# Designing a minibinder against a Panagrolaimomorpha dynein light chain

The target was a dynein light chain from the nematode group Panagrolaimomorpha. Its site comprised a strand, the loop leading into it and the face of a neighbouring helix.

Target sequence: MENKNVAAGADSDAQDTSKSRKVSIKASEMSVEMMEKAVLLADEAMQKYNDDGDIAQHIKNGFDLMCPPWHCVVGRKFSSLITHEHGYFLYFFIGKLACVLFKARD

Starting sequence of the 80-residue binder: MKYKALFFPASKGHYYINVQGNEKIAKEIKKALKDYKVEIEKSGKYVNINIDYDKKGKPPTKKQAKEVKKKAKKVIKELQ

At the start, binder strands 2 to 4 met the target strand, Val23 to Ser28, while binder strand 1 lay along the target helix from Val32 to Gln47. All structures and binding effects described here were computed, and none was measured. Each variant was made from the running best and compared with it.

## 1. p.Ala5Val/p.His14Ile

With p.Ala5Val/p.His14Ile, predicted binding was essentially unchanged. Ala5, in binder strand 1, had only grazed target Val32, and valine found no lasting contact. In strand 2, His14 had brushed target Ser20 and Arg21, whereas isoleucine rested against Ser20. Both positions appeared peripheral, and the starting design remained the running best.

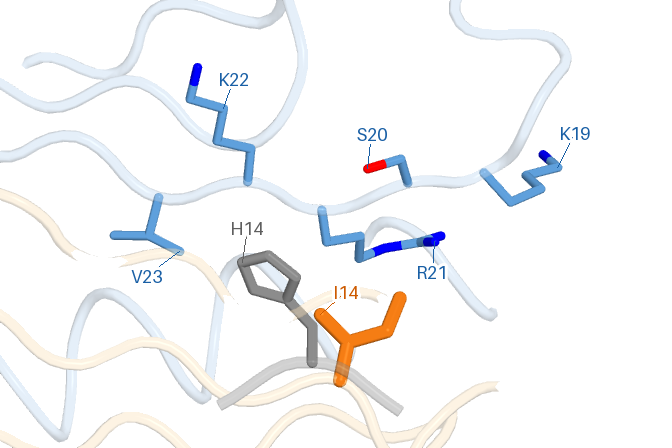
The p.His14Ile change near target Ser20 and Arg21, with the old side chain in gray, the new one in orange and target residues in blue. Dashes in these pictures mark polar contacts in a single prediction; some don't hold up in repeat predictions, and the text doesn't count them.

## 2. p.Tyr16Phe

The p.Tyr16Phe variant ranked higher and became the running best. Like tyrosine, phenylalanine in binder strand 2 lay against target Val23 and Ile25. Those side chains offer no hydrogen-bond partner, so removing the hydroxyl plausibly suited them. Nearby, binder Phe8 exchanged its contact with target Val23 for one with Asp43.

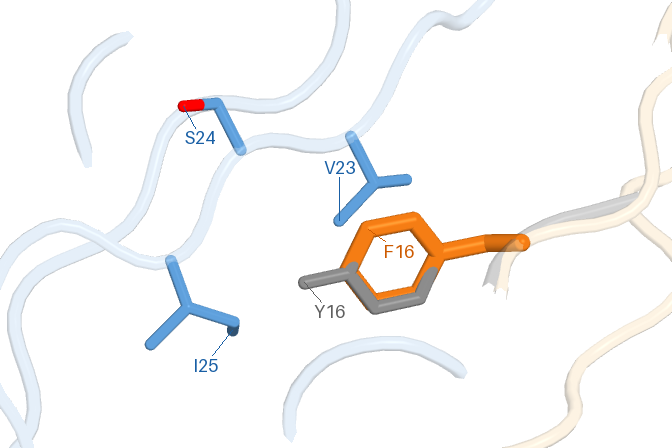
The p.Tyr16Phe change beside target Val23, Ser24 and Ile25.

## 3. p.Ala5Gly/p.Glu41Lys

Introducing p.Ala5Gly/p.Glu41Lys gave a predicted loss, and neither change was kept. The model could not place this binder reliably. Glu41, in binder strand 3, had hydrogen-bonded to target Ser24 and formed a salt bridge with Lys26, which a lysine would be expected to repel. Ala5 had hardly reached target Val32, but glycine can destabilize a strand, so either change could have contributed.

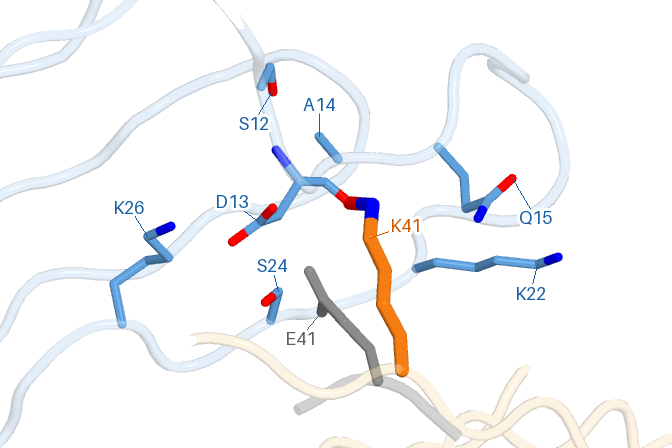
The p.Glu41Lys change with target Lys22, Ser24 and Lys26 among the residues drawn.

## 4. p.Asn50Asp

The p.Asn50Asp variant was predicted to bind far more weakly and was dropped. Asn50, in binder strand 4, had leaned on target Lys22 and hydrogen-bonded to the backbone of Val23. No dependable pose emerged with aspartate. Although similar in size, it lacks the amide's hydrogen-bond donor, which may have mattered more than any attraction to Lys22.

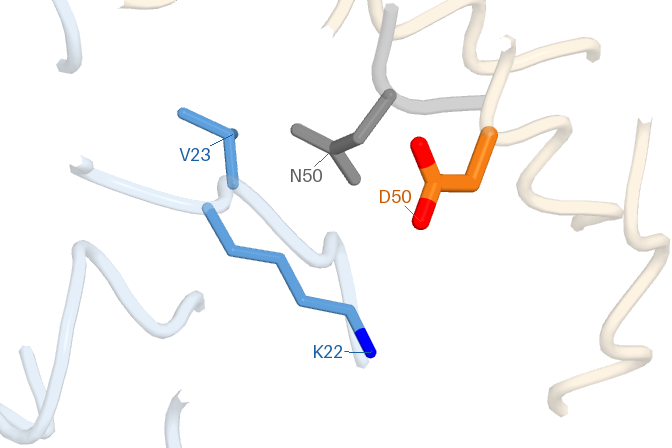
The p.Asn50Asp change next to target Lys22 and Val23.

## 5. p.Phe16Leu

The p.Phe16Leu change left predicted binding about the same. Leucine still touched target Val23 but no longer reached Ile25. An aromatic ring therefore seemed dispensable here, provided a nonpolar side chain stayed against the target strand. The running best kept Phe16.

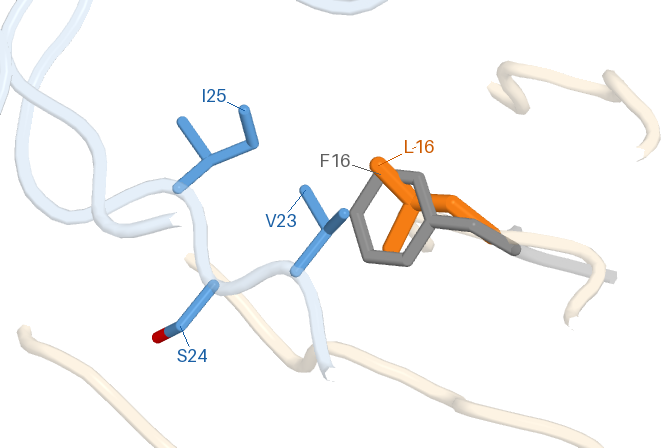
The p.Phe16Leu change facing target Val23 and Ile25.

## 6. p.Gln20Asp/p.Tyr46Ala

For p.Gln20Asp/p.Tyr46Ala, predicted binding was greatly reduced, and the pair was discarded. Tyr46, in binder strand 4, had covered target Ile25, Lys26 and Ala27 and hydrogen-bonded to the backbone of Ser28. Gln20, in strand 2, had made no persistent contact. The variant's position on the target was uncertain. Losing the broad tyrosine ring was the likelier cause, although it was not tested alone.

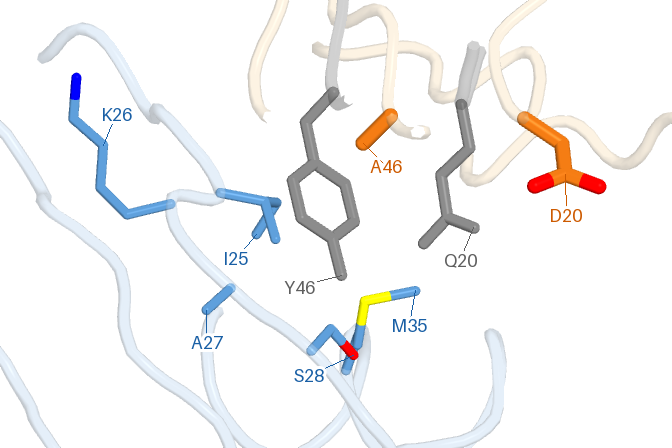
The p.Gln20Asp/p.Tyr46Ala changes with target Ile25 to Ser28 and Met35.

## 7. p.Phe8Leu/p.His14Ile

Combining p.Phe8Leu/p.His14Ile produced a predicted gain, and both changes entered the running best. Phe8, in binder strand 1, had sat against target Val39, Leu40 and Asp43, and leucine retained Val39 and Asp43. Ile14 gave up the contact that histidine had made with target Arg21.

The binder also moved. Its Lys4 formed a salt bridge with target Glu36 and its Ala10 reached Gln47, while its Leu6 left Met35 and its Lys12 drew away from the similarly charged Arg21. A smaller side chain at position 8 may have let the strand settle differently on the helix. That would fit the neutral result of variant 1, which also carried Ile14, but neither change was isolated.

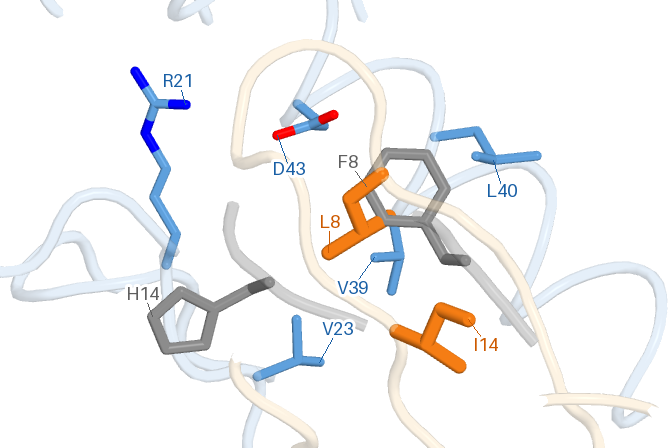
The p.Phe8Leu/p.His14Ile changes near target Arg21, Val39, Leu40 and Asp43, with the old binder laid onto the new pose.

## 8. p.Asn50Tyr

By the model, p.Asn50Tyr made the binder much less likely to bind, so Asn50 stayed. No trustworthy pose was found to replace the one in which asparagine touched target Lys22 and bonded to the Val23 backbone. Together with the aspartate result, this suggested that the position needed a compact, neutral amide close to the target's main chain.

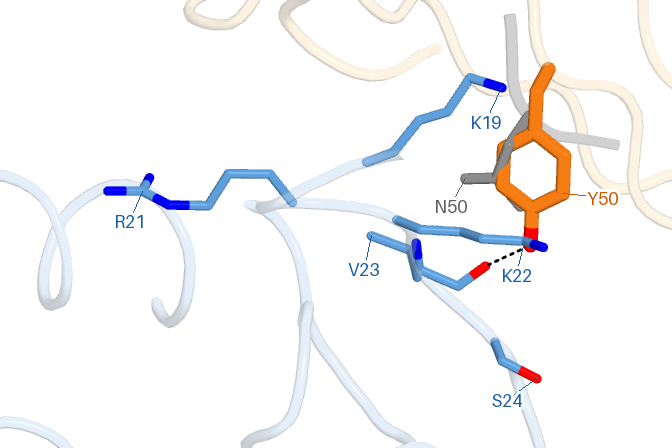
The p.Asn50Tyr change near target Lys22, Val23 and Ser24.

## 9. p.Ala10Leu/p.Val68Ile

The p.Ala10Leu/p.Val68Ile variant ranked far higher and was carried forward as the running best. Ala10, in binder strand 1, had touched target Asp43 and Gln47, with its backbone hydrogen-bonded to Arg21 and Asp43. Leucine lost those bonds and instead lay against Val39 and Asp43.

In the shifted pose, binder Leu8 left target Asp43 and picked up Glu36 and Leu40, binder Ser11 met Gln47, and the Lys4 salt bridge disappeared. Fuller nonpolar coverage of the helix plausibly outweighed the lost polar contacts. Position 68, in binder helix 2, had no stable target contact with either side chain, but an effect through the binder's fold could not be excluded.

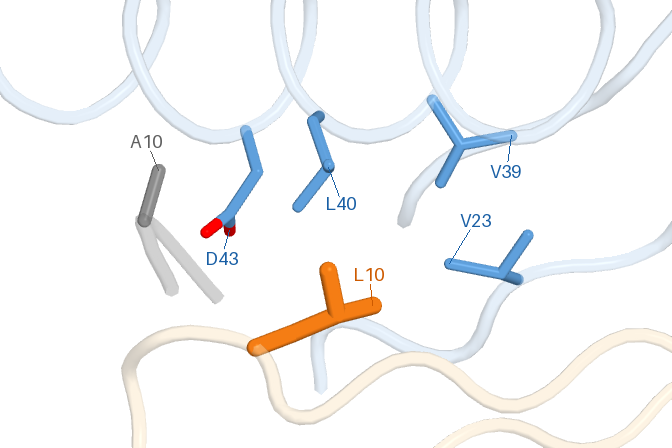
The p.Ala10Leu change beside target Val39, Leu40 and Asp43, with the old binder laid onto the new pose.

## 10. p.Ala5Ile/p.Asn18Asp

A large predicted loss followed p.Ala5Ile/p.Asn18Asp, and the variant was set aside. Asn18, in binder strand 2, had rested on target Ile25, but neither Asp18 nor Ile5 held a target contact. The pose moved, and binder Tyr15 and Ile17 took over Val23 and Ile25 from Phe16. A charge beside the nonpolar Ile25 may have displaced the strand, though Ile5 could also have played a part.

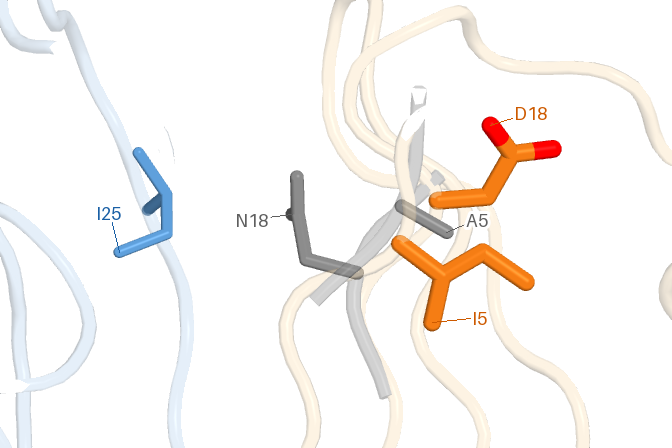
The p.Ala5Ile/p.Asn18Asp changes with target Ile25.

## 11. p.Asn48Leu

With p.Asn48Leu, the design ranked far lower, and asparagine was retained. Asn48, in binder strand 4, had hydrogen-bonded to target Ser24 and the Ile25 backbone. Leucine touched Val23, Ser24 and Ile25 but could form neither bond. As the binder shifted, its Phe16 and Asn18 lost target Ile25 and its Asn50 lost its packing against Val23. New contacts from binder Glu41 to Lys22 and Ser43 to Ile25 evidently did not compensate. The amide probably helped align the binder with the target strand.

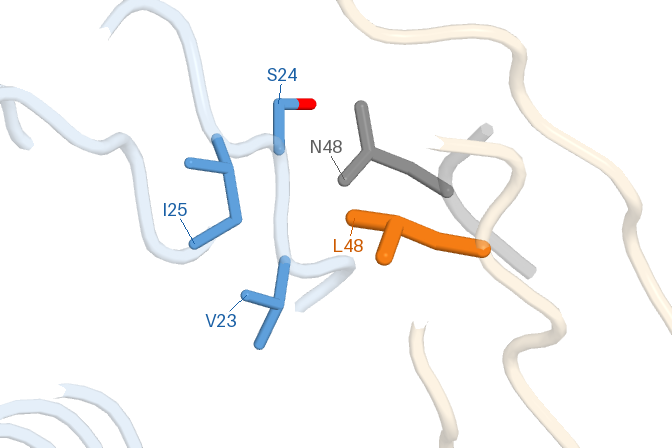
The p.Asn48Leu change against target Val23, Ser24 and Ile25.

## 12. p.Ser11Tyr

The p.Ser11Tyr change sharply reduced predicted binding and was not adopted. The hydroxyl of Ser11, in binder strand 1, had hydrogen-bonded to target Arg21 and Asp43. Tyrosine preserved the backbone bond to Asp43 and the contact with Gln47, but lost both side-chain bonds. Its hydroxyl probably sat too far from the backbone to link the target's loop and helix.

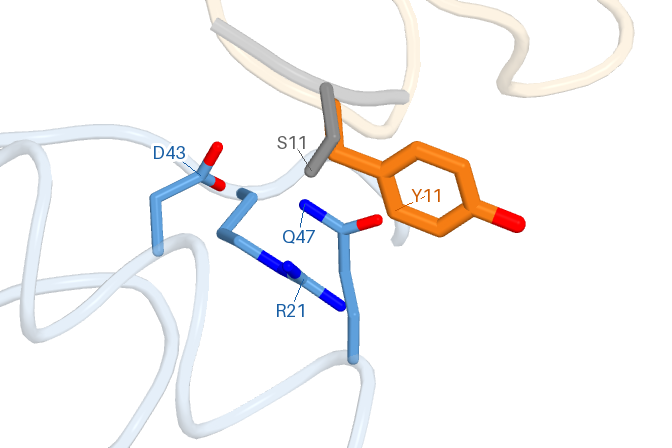
The p.Ser11Tyr change among target Arg21, Asp43 and Gln47.

## 13. p.Glu39Asp/p.Asn48Glu

The p.Glu39Asp/p.Asn48Glu variant was predicted to bind much more weakly, leaving the running best as it was. Asp39, in binder strand 3, maintained the salt bridge to target Lys22. Glu48 still bonded to Ser24 and the Ile25 backbone but no longer nestled against Ile25, which binder Asn18 also left. Binder Glu41 abandoned target Ser24 and Lys26 for Lys22. An extra, longer acid may have disturbed this polar network, but the two changes could not be separated.

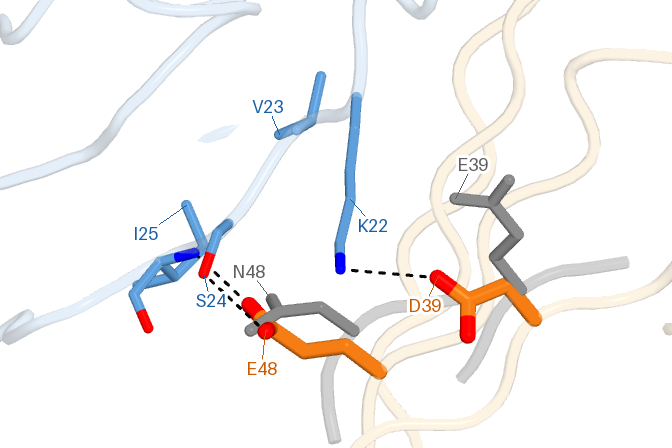
The p.Glu39Asp/p.Asn48Glu changes along target Lys22 to Ile25.

## 14. p.Phe16Met

Trying p.Phe16Met gave a predicted loss, so Phe16 remained. Methionine held neither target Val23 nor Ile25, which were met instead by binder Tyr15 and Ile17, and binder Asn18 lost Ile25. Since leucine had been tolerated in an earlier background, shape seemed to matter as well as hydrophobicity. The flexible, unbranched chain may have anchored strand 2 less well.

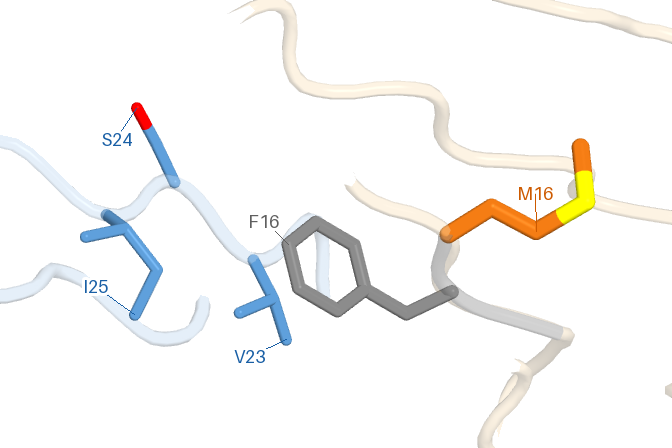
The p.Phe16Met change opposite target Val23 and Ile25.

## 15. p.Leu8Trp/p.Ser43Met

The binder carrying p.Leu8Trp/p.Ser43Met ranked much lower and was not taken forward. Trp8 touched target Glu36, Val39 and Leu40, just as leucine had, and Met43 in binder strand 3 stayed against target Lys26. Only the contact between binder Asn18 and target Ile25 disappeared. Crowding by either larger side chain was possible, but the contacts did not explain so large a drop.

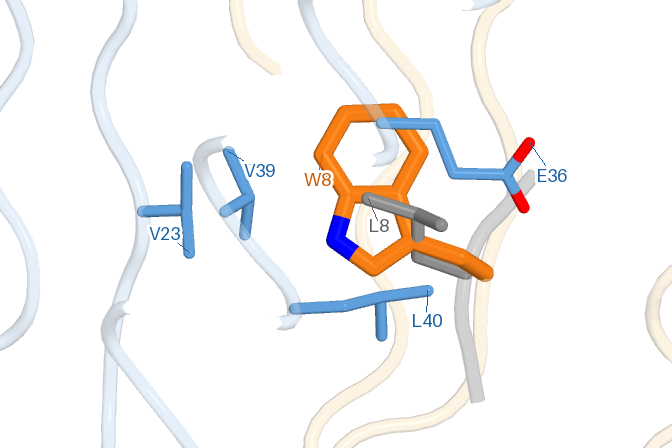
The p.Leu8Trp change beside target Glu36, Val39 and Leu40.

## 16. p.Phe7His/p.Pro9Tyr

After p.Phe7His/p.Pro9Tyr, binding was less likely by the model, and the running best stood. Both positions lay in binder strand 1. Histidine skimmed target Glu36 as phenylalanine had, while tyrosine lost proline's faint contact with Leu40. Binder Ile14 gained target Arg21, and binder Tyr46 gained Lys26. These contacts gave no clear reason for the loss, which may have arisen in the strand's own conformation.

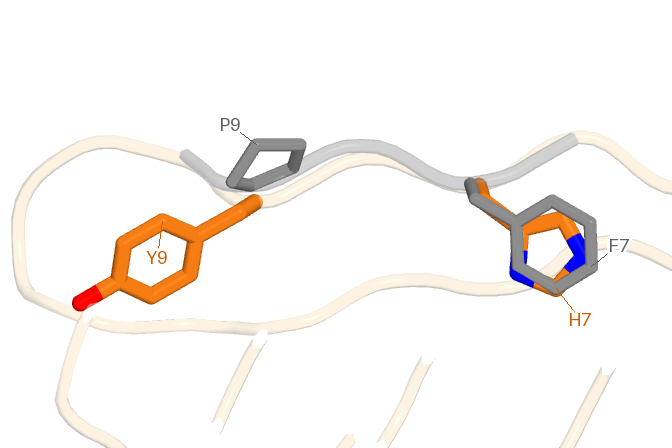
The p.Phe7His/p.Pro9Tyr changes, with no target residue close enough to be drawn.

## The final design

The best design overall was variant 9, which differed from the start by p.Phe8Leu/p.Ala10Leu/p.His14Ile/p.Tyr16Phe/p.Val68Ile. It ranked far higher than the starting design, and its interface was predicted with confidence.

Final sequence: MKYKALFLPLSKGIYFINVQGNEKIAKEIKKALKDYKVEIEKSGKYVNINIDYDKKGKPPTKKQAKEIKKKAKKVIKELQ

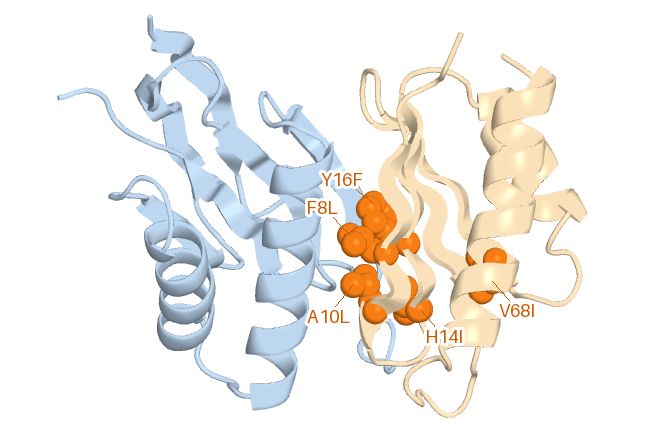
The whole final complex, with the target in pale blue, the binder in pale orange and the side chains that differ from the start as orange spheres.

## What this target wants from a binder

Along the target helix, from Met35 to Asp43, the predictions favored medium-sized nonpolar side chains, supplied by binder Leu6, Leu8 and Leu10. Leu6 was never varied, and the other two arrived alongside second changes. Next to them, the small Ser11 bridged target Arg21 and Asp43.

On the target strand, the model preferred phenylalanine or leucine at binder position 16, beside Val23, and neutral asparagines at 48 and 50 to bond with the backbone. Evidence from paired changes also supported keeping binder Asn18 and Tyr46 against target Ile25, and Glu41 opposite Lys26. Binder Glu39 supplied a further salt bridge to Lys22.

The predictions argued against tyrosine at binder position 11, methionine at 16, leucine at 48, and aspartate or tyrosine at 50. Less certainly, they disfavored acids at 18 and 48, a positive charge at 41, alanine at 46 and added bulk at 8 or 43.